# Fitting an antibody to a glyoxalase-related protein

An arginine on one strand of the target, a glyoxalase-related protein domain-containing protein, was the landmark of this site. The starting antibody Fv met it with both acidic and hydrophobic side chains. Nothing here was measured experimentally: all structures and binding effects were computational predictions.

Target sequence: MNIPSILELKTRAKRLRTELNKQGQTINHSGSLELIAREFGMKDWNTLFAAAGNKPPSFFVGQKVVGEYLGQAFTATVYGLKHINNKSSGYNRITLNFEEAVDVVTFESFSAFRKRVSATIYDSGNSPQRTSNGKPQLTVRPA

Starting Fv: VH: QVQLVQSGAEVKKPGASVKVSCKAFGYTSIKYPIHWVRQAPGQGLEWVGWIILANGYTNYAQKFQGRVTMTRDTSISTAYMELSRLRSDDTAVYYCARPAPGIKALVIWGQGTMVTVSS VL: DIQMTQSPSSVSASVGDRVTIACRASESVIDDLNWYQQRPGKAPQLLIYAASTLLSGVPSRFSGSGSGTDFTLTINSLQPEDFATYYCQQDLDEQWTFGGGTKLEIK

Folding the sequences together gives this model.
Amino acid sequence: MNIPSILELKTRAKRLRTELNKQGQTINHSGSLELIAREFGMKDWNTLFAAAGNKPPSFFVGQKVVGEYLGQAFTATVYGLKHINNKSSGYNRITLNFEEAVDVVTFESFSAFRKRVSATIYDSGNSPQRTSNGKPQLTVRPA
Amino acid sequence: QVQLVQSGAEVKKPGASVKVSCKAFGYTSIKYPIHWVRQAPGQGLEWVGWIILANGYTNYAQKFQGRVTMTRDTSISTAYMELSRLRSDDTAVYYCARPAPGIKALVIWGQGTMVTVSS
Amino acid sequence: DIQMTQSPSSVSASVGDRVTIACRASESVIDDLNWYQQRPGKAPQLLIYAASTLLSGVPSRFSGSGSGTDFTLTINSLQPEDFATYYCQQDLDEQWTFGGGTKLEIK
Repeated sequence: MNIPSILELKTRAKRLRTELNKQGQTINHSGSLELIAREFGMKDWNTLFAAAGNKPPSFFVGQKVVGEYLGQAFTATVYGLKHINNKSSGYNRITLNFEEAVDVVTFESFSAFRKRVSATIYDSGNSPQRTSNGKPQLTVRPA
Repeated sequence: QVQLVQSGAEVKKPGASVKVSCKAFGYTSIKYPIHWVRQAPGQGLEWVGWIILANGYTNYAQKFQGRVTMTRDTSISTAYMELSRLRSDDTAVYYCARPAPGIKALVIWGQGTMVTVSS
Repeated sequence: DIQMTQSPSSVSASVGDRVTIACRASESVIDDLNWYQQRPGKAPQLLIYAASTLLSGVPSRFSGSGSGTDFTLTINSLQPEDFATYYCQQDLDEQWTFGGGTKLEIK
């Protein structure tokens, strides 16, 4: 069984917690991580965490993803994914369909929205381009 | 009704820097990116990058990364583009432009600023 | 970067002609494709965005079509003011790119 990245494992735990809470079953953060660990056949979360290391997330076309683009949170679907560089830790071109158009400014007034964007990311889900405050211009992770 | 007015023509020597301004008049929204597009004599259009006036975020064309700096002064609704280490092939008309509500394409254009780089 | 290739590089036509200009993207841009007109000595002006949507005020003789990698600008019943250079441009990718332009000349 391939062990997903720590980021992906935490995302799965959050989805599990959200779904169980919708069904009237209250589970806390640590409880959801322990359930995920057992799903992968591990004794506990610390064991799964050690086995997973800092593996980058896996992306695929049709996947629901979340992140930040130009300082704005988003939910999107992966529309396209293309591996660009075979000689180093890979770059990917990812094309995102935002569920809601991303306002590229900080105010709530009507503005130029971006409904789709294609950008380069490392395997980690972070763009090499950074904002003036040093954060990646795009961060992407599994929803 | 919205107008973009750019600074006047510049003549520079190779190795110098140039800073072109773009002031917005009329209904001004600092939320729109201001794009810069250049055109060398007899050549096509080339995208240089954009800056968002509200927060100063930028995106530069890879060709210009490391030589272009875009800044702004929101108090006077003005964007700036500075190009450093100029060479003769930087001779061009430099346009600023911006989108309109609901349209990310470049609807409103400045008049252009001729920058001539010669020894 | 997504490269935009226009053809032809120039075309000669007469008033009243129907003219088509092609634009090909090196990768799919979906329908995030714009067309600009530039008259001699003037700044470019947007004609069409999102592949086929005319900007308000653009004459209906202009139309855009296509999706993915292949796009066409059509001018039906060419007028004297249409003699200009036309550029396609993609705005899907963060690295915006223009086509090389198509110069439309009077025959």

Binder residues carry the label VH or VL, and unlabelled residues belong to the target. Numbering runs sequentially along each chain, without an antibody numbering scheme.

That arginine, R116, formed salt bridges with VL D31 and VL D32 and lay against VL I30 and VL L92. Nearby, R93 paired with VL E27 and VL D93. VH rested on the target loops bearing L70, V104, V105 and T131.

## CDR-L3 and the strand at S118

Where VL E94I was made, predicted affinity climbed above that of the starting Fv. The glutamate had hydrogen-bonded to Y69 while lying against Y69, V117 and A119. Isoleucine gave up that bond, kept the packing and the backbone hydrogen bond to S118, and reached Q129. These largely nonpolar neighbours probably suited a hydrocarbon better than a charge. Elsewhere, VH T58 gained hydrogen bonds to S132 and Q137, while VL E27 lost a salt bridge to K82. This design became the current lead.

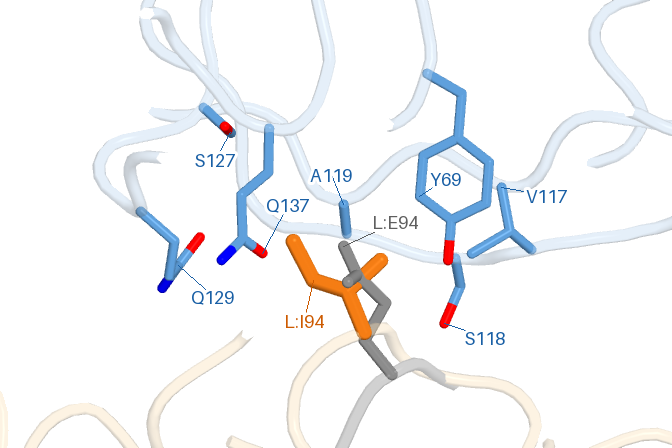
VL E94I, with the old side chain gray, the new one orange, and target residues including Y69, V117, S118 and A119 blue. Dashes in these pictures mark polar contacts in a single prediction; the text follows the consensus of the predictions, so the two can differ.

## The VH loops facing F110 and L70

The model suggested that VH Y32H + VH G102K + VL L55Q left affinity about where it was. None of these positions had made steady contact. The histidine now met F110, the lysine grazed S111, and the glutamine stayed clear of the target. New packing by neighbouring residues may have been offset by lost salt bridges, from VH K31 to E108 and from VL D32 to R114. The mutations were not kept.

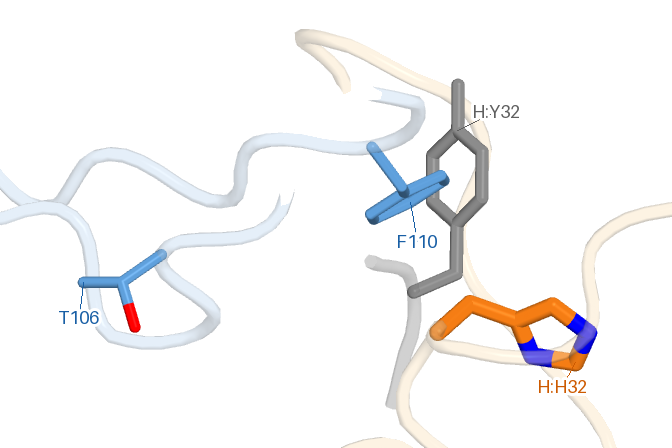
VH Y32H beside target T106 and F110.

Variant VH Y57N was predicted to preserve affinity. The tyrosine had rested on L70, G71 and T131, whereas asparagine hydrogen-bonded to the L70 backbone. A small polar contact apparently made up for the ring's broad one, and the current lead stayed as it was.

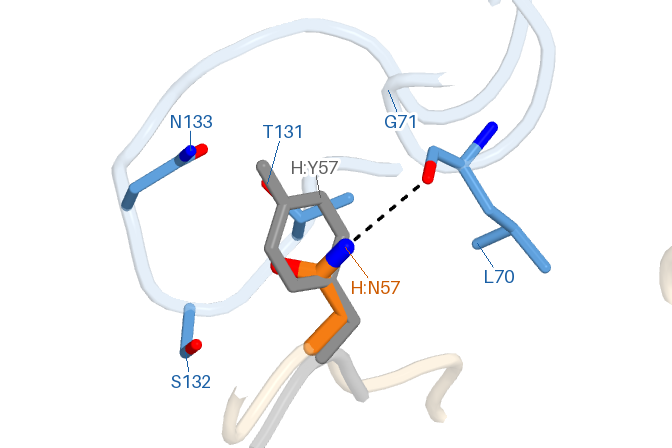
VH Y57N near target L70, G71 and T131.

By the model's reckoning, VH W50F + VH Y57N + VH G102R made a stronger binder than the current lead. Phenylalanine kept the tryptophan's contact with L70, and asparagine again traded ring packing for a bond to the L70 backbone. Arginine brushed S109 and F113, where glycine had made no steady contact. VH I52 also gained L70 and F107, perhaps because smaller neighbours let the loop settle closer. The asparagine had been neutral alone, so the gain presumably involved the other mutations or the combination. All three were carried forward.

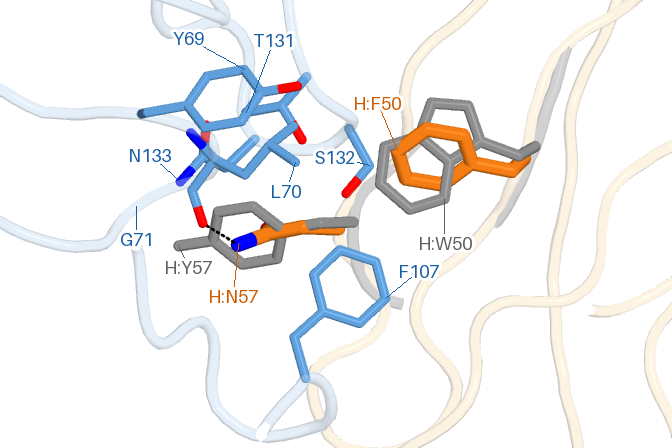
VH W50F + VH Y57N among target L70, G71, F107 and T131.

## Around Q137, V105 and S132

With VH N59R + VL L92D + VL Q95L, predicted affinity fell steeply, and the design was dropped. In the current lead, VH N59 hydrogen-bonded to Q137, VL Q95 touched Q129, and VL L92 lay along R116, V117 and S118, pairing backbones with the last. The variant could not be placed reliably, so its contacts were unknown. Swapping a packed leucine for a charge was one plausible cost, and crowding Q137 was another.

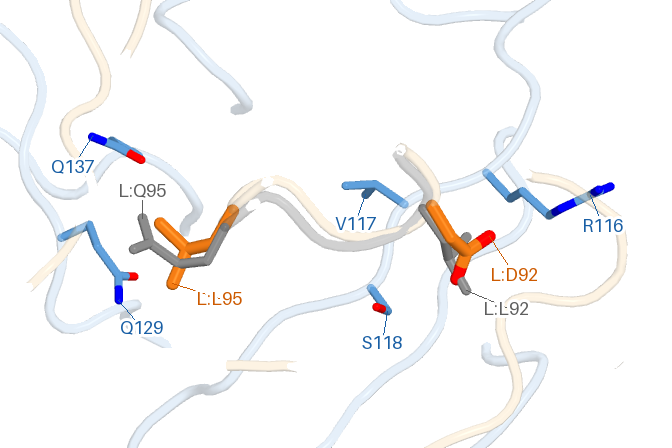
VL L92D + VL Q95L laid onto the earlier pose, near target R116, V117, S118 and Q129.

The model suggested that VH A54L left affinity essentially unchanged. Alanine had touched V105, but the larger leucine found no steady partner, and VH I52 lost F107. These contacts seemed dispensable, and the alanine stayed.

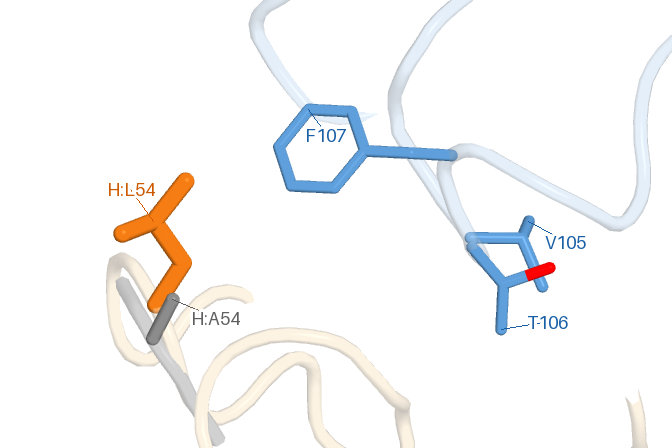
VH A54L beside target V105, T106 and F107.

Variant VH T58A was also classed as affinity-preserving in the predictions and was not adopted. Threonine had hydrogen-bonded with T131 and S132 and packed against the latter. Alanine only skimmed that loop, while VH N59 gained contact with L70, which may have compensated.

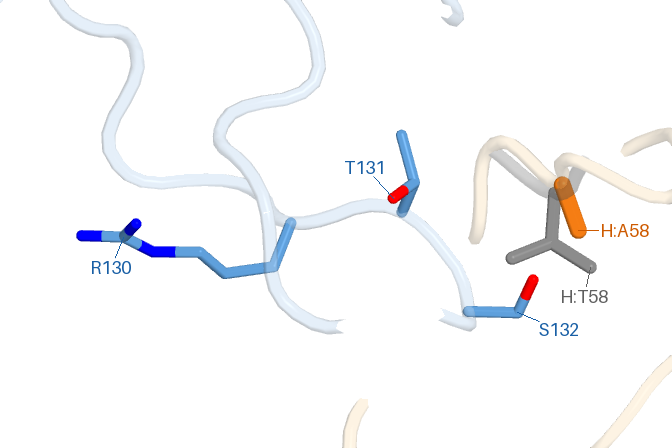
VH T58A beside target R130, T131 and S132.

## The patches at Y69 and F107

By the model's reckoning, VH K31N + VH K104F + VL I94L bound far more weakly than the current lead, and it was discarded. VH K31 had only brushed T106 and F107, VH K104 had lain on F110 near the like-charged R114, and VL I94 had fitted against Y69, V117 and A119. No dependable pose emerged for the variant. Any relief of charge repulsion was apparently outweighed, though no single mutation could be blamed.

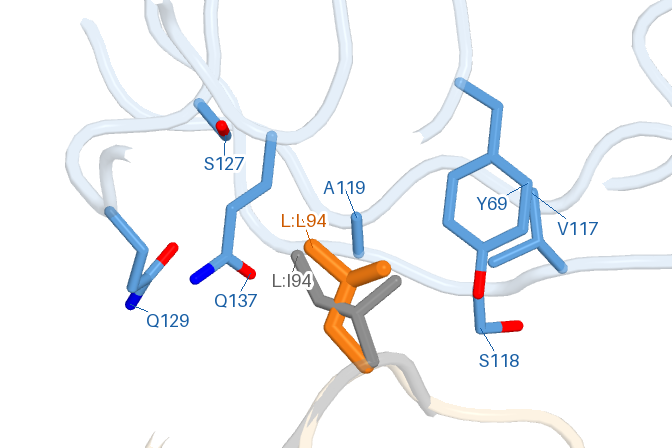
VL I94L among target Y69, V117, S118 and A119.

Where VH I52W was made, modelled affinity dropped. Isoleucine had nestled among L70, V104 and F107. Tryptophan kept V104 but otherwise met the polar Q72 and D103. Hydrogen bonds from VH T58 to T131 and from VL D93 to S118 disappeared, although VL D31 gained a salt bridge to R114. The ring was probably too bulky for this hydrophobic niche, and isoleucine was retained.

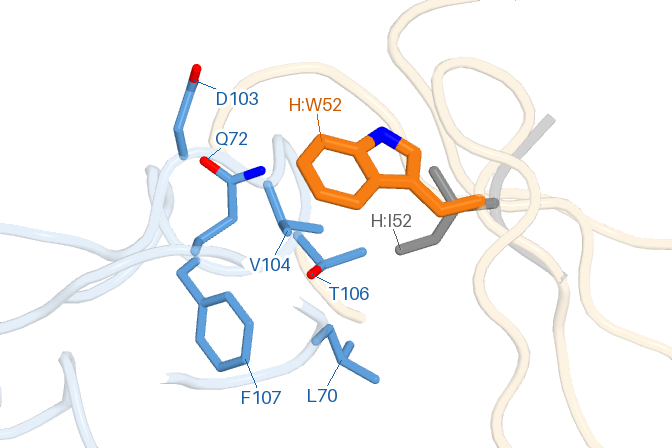
VH I52W among target L70, Q72, D103, V104 and F107.

The model suggested that VH P33A left affinity much as before. Proline had touched F107, whereas alanine made no lasting contact, and VH I52 lost F107 too. Packing on that ring again appeared to matter little. The current lead was unchanged.

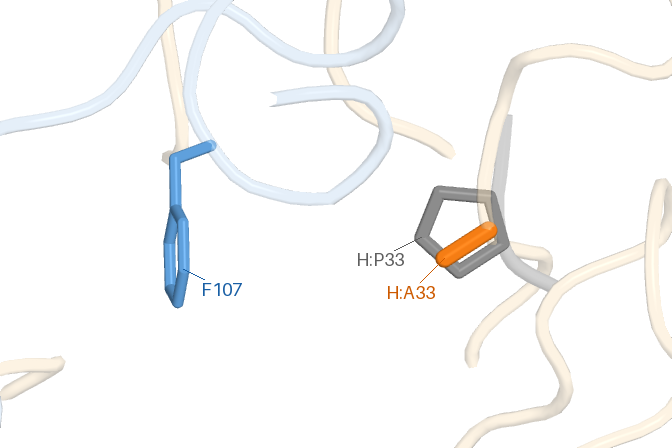
VH P33A beside target F107.

Variant VH Y32I was computed to be affinity-preserving and was not kept. Tyrosine had grazed F107 and S109, and isoleucine merely grazed E108, as might be expected of a position on the rim in this pose.

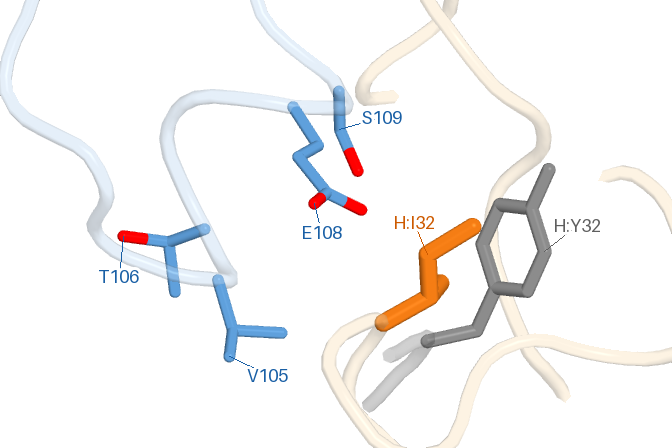
VH Y32I near target V105, T106, E108 and S109.

## The basic surface at R116 and R93

By the model's reckoning, VH Y32K + VH P101L + VL D32K + VL D91I was a far weaker binder than the current lead. It gave no trustworthy pose and was set aside. VH Y32, VH P101 and VL D91 had made only glancing contacts, but VL D32 had formed a salt bridge with R116. Placing a positive charge beside that arginine was the clearest chemical suspect, although it was never tested alone.

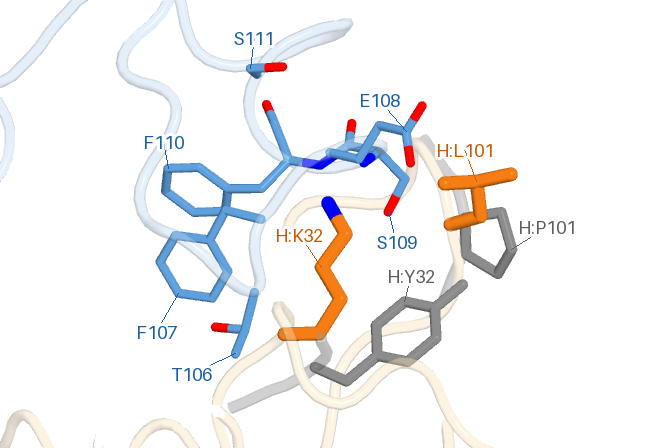
VH Y32K + VH P101L laid onto the earlier pose, along target T106 to S111.

Where VL E27Y + VL I30R + VL D31E + VL D93I was introduced, predicted affinity fell sharply, and the current lead stood. VL E27 and VL D93 had paired with R93, VL D31 had paired with R116, and VL I30 had covered Y79 and R116. The variant's position was too uncertain to read contacts from. Removing the acidic partners of R93 while adding an arginine near R116 probably spoiled the charge match.

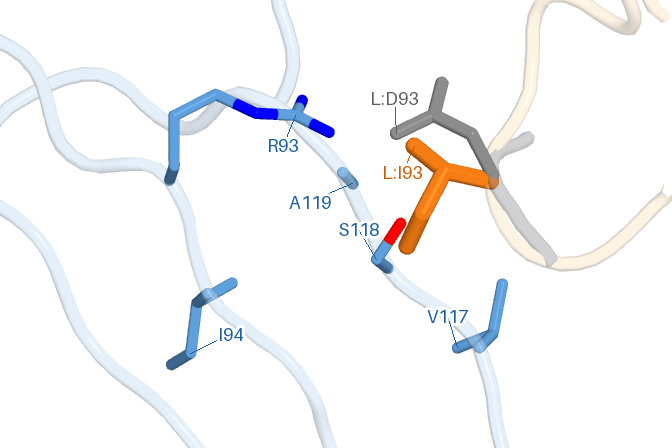
VL D93I laid onto the earlier pose, near target R93, V117 and S118.

## CDR-H2 at the T131 loop, and the charges near R114

The model suggested that VH P33L + VH G56L + VH T58Y + VH A100W left affinity higher than before. VH Y58 packed against T131 as well as S132 and hydrogen-bonded to the backbone of T131, where threonine had bonded to that of S132. VH L33 gave up the proline's F107 packing for faint contacts, and VH L56 lost the glycine's backbone bond to S132. VH W100 made no steady contact, where alanine had grazed S109.

The pose also shifted, bringing VH Y32 onto F110, moving VH I52 from L70 and F107 to V105, and letting VH N57 bond to S132. The gain may have come from this reseating as much as from any one side chain. The design became the current lead.

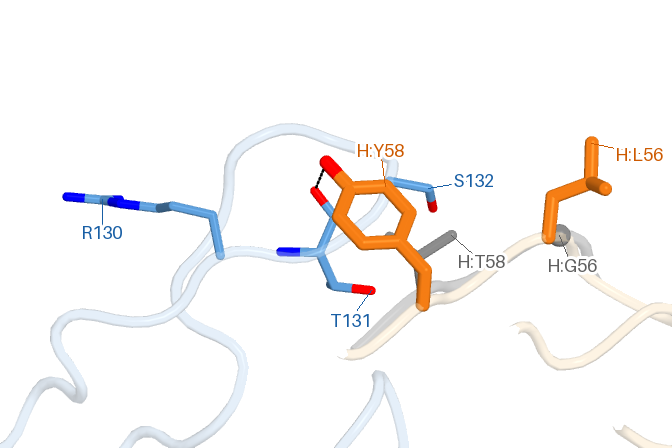
VH G56L + VH T58Y beside target R130, T131 and S132.

Variant VH F50V + VH K104E + VL D32E was predicted to be strongly affinity-lowering and was rejected. VH F50 had rested on L70, VH K104 had lain against R114, and VL D32 had paired with R116. A glutamate near R114 might seem attractive, yet the variant had no reliable pose. Valine may have been too short to cover L70, or the longer acid on VL may have fitted poorly.

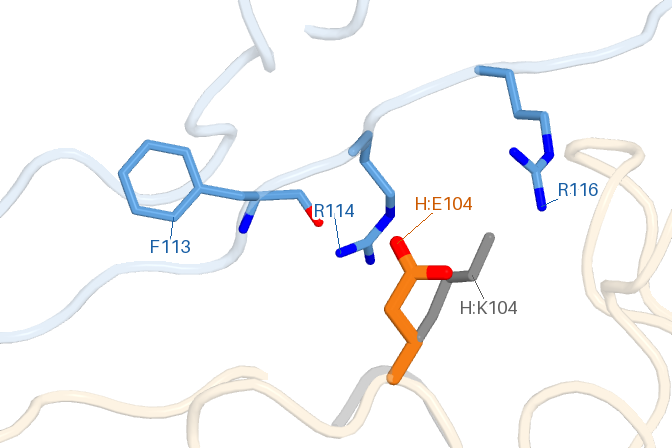
VH K104E laid onto the earlier pose, near target F113, R114 and R116.

By the model's reckoning, VH N59Y was a much weaker binder than the current lead. Asparagine had both touched and hydrogen-bonded to Q137. Tyrosine packed against Q129 and Q137 but lost the bond. Its neighbours made new contacts, yet VH N57 lost its bond to S132 and VH Y58 its bonds to T131. The large ring seemed to disrupt a closely fitted polar network, and the asparagine stayed.

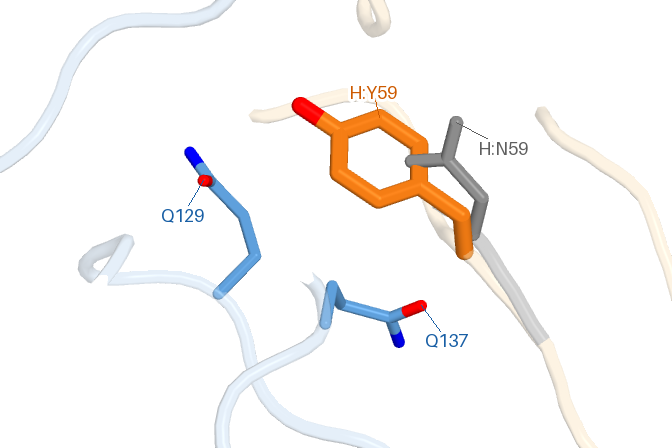
VH N59Y near target Q129 and Q137, with the old binder laid onto the new pose.

With VH N57Y + VL D32E + VL Q95H, expected affinity fell far below that of the current lead. Tyrosine exchanged the asparagine's bonds to L70 and S132 for wider packing and a bond to N133. Glutamate kept the R116 salt bridge, and histidine kept the Q129 contact. Hydrogen bonds were lost from VH Y58 to the T131 backbone, VH Q62 to Q129, and VL D93 to S118. These changes did not clearly explain so large a fall, especially as tyrosine and asparagine had earlier been interchangeable at VH 57. The mutations were not kept.

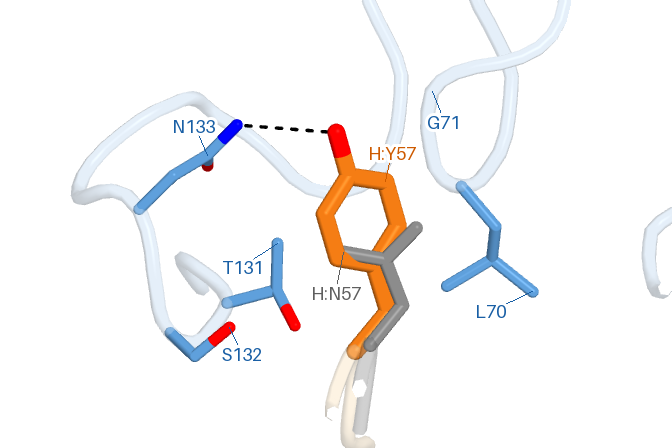
VH N57Y among target L70, G71, T131, S132 and N133.

## The whole interface

The best design overall combined VL E94I with VH P33L + VH W50F + VH G56L + VH Y57N + VH T58Y + VH A100W + VH G102R. It was predicted to bind far better than the starting Fv, and its interface was modelled with confidence.

Final Fv: VH: QVQLVQSGAEVKKPGASVKVSCKAFGYTSIKYLIHWVRQAPGQGLEWVGFIILANLNYNYAQKFQGRVTMTRDTSISTAYMELSRLRSDDTAVYYCARPWPRIKALVIWGQGTMVTVSS VL: DIQMTQSPSSVSASVGDRVTIACRASESVIDDLNWYQQRPGKAPQLLIYAASTLLSGVPSRFSGSGSGTDFTLTINSLQPEDFATYYCQQDLDIQWTFGGGTKLEIK

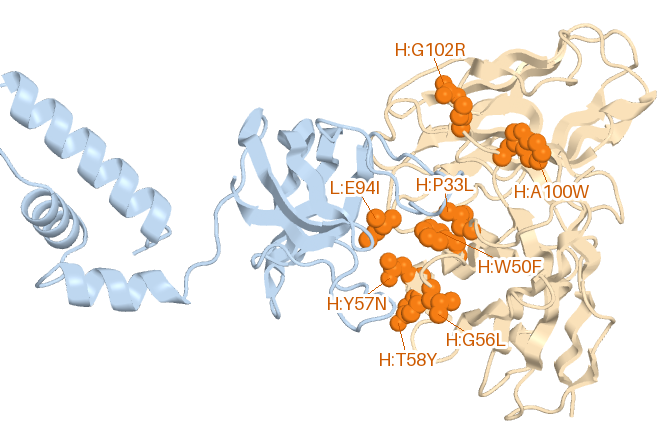
The final complex, with the target pale blue, the binder pale orange, and side chains that differ from the start as orange spheres.

Along the target's strands, the predictions favored acids beside a hydrophobic core. VL D31 and VL D32 faced R116, VL E27 and VL D93 faced R93, and VL I30 covered Y79. VL L92 and VL I94 supplied nonpolar packing while pairing their backbones with S118. Isoleucine in place of glutamate at VL 94 was the only gain traced to a single mutation.

Across the loops, they favored an aromatic ring at VH 50 against L70, a medium aliphatic side chain at VH 52 against V104, and a small amide at VH 59 to bond with Q137. VH N57 and VH Y58 suited the T131 loop, although each was part of a gain only in combination. VH 32, 33 and 54 tolerated the single substitutions tried.

The predictions argued most directly against bulky rings at VH 52 and VH 59. On the less certain evidence of combined mutations, they also disfavored removing the acids facing R93, adding positive charge near R116, putting a charge at VL 92, or even lengthening VL D32 to glutamate.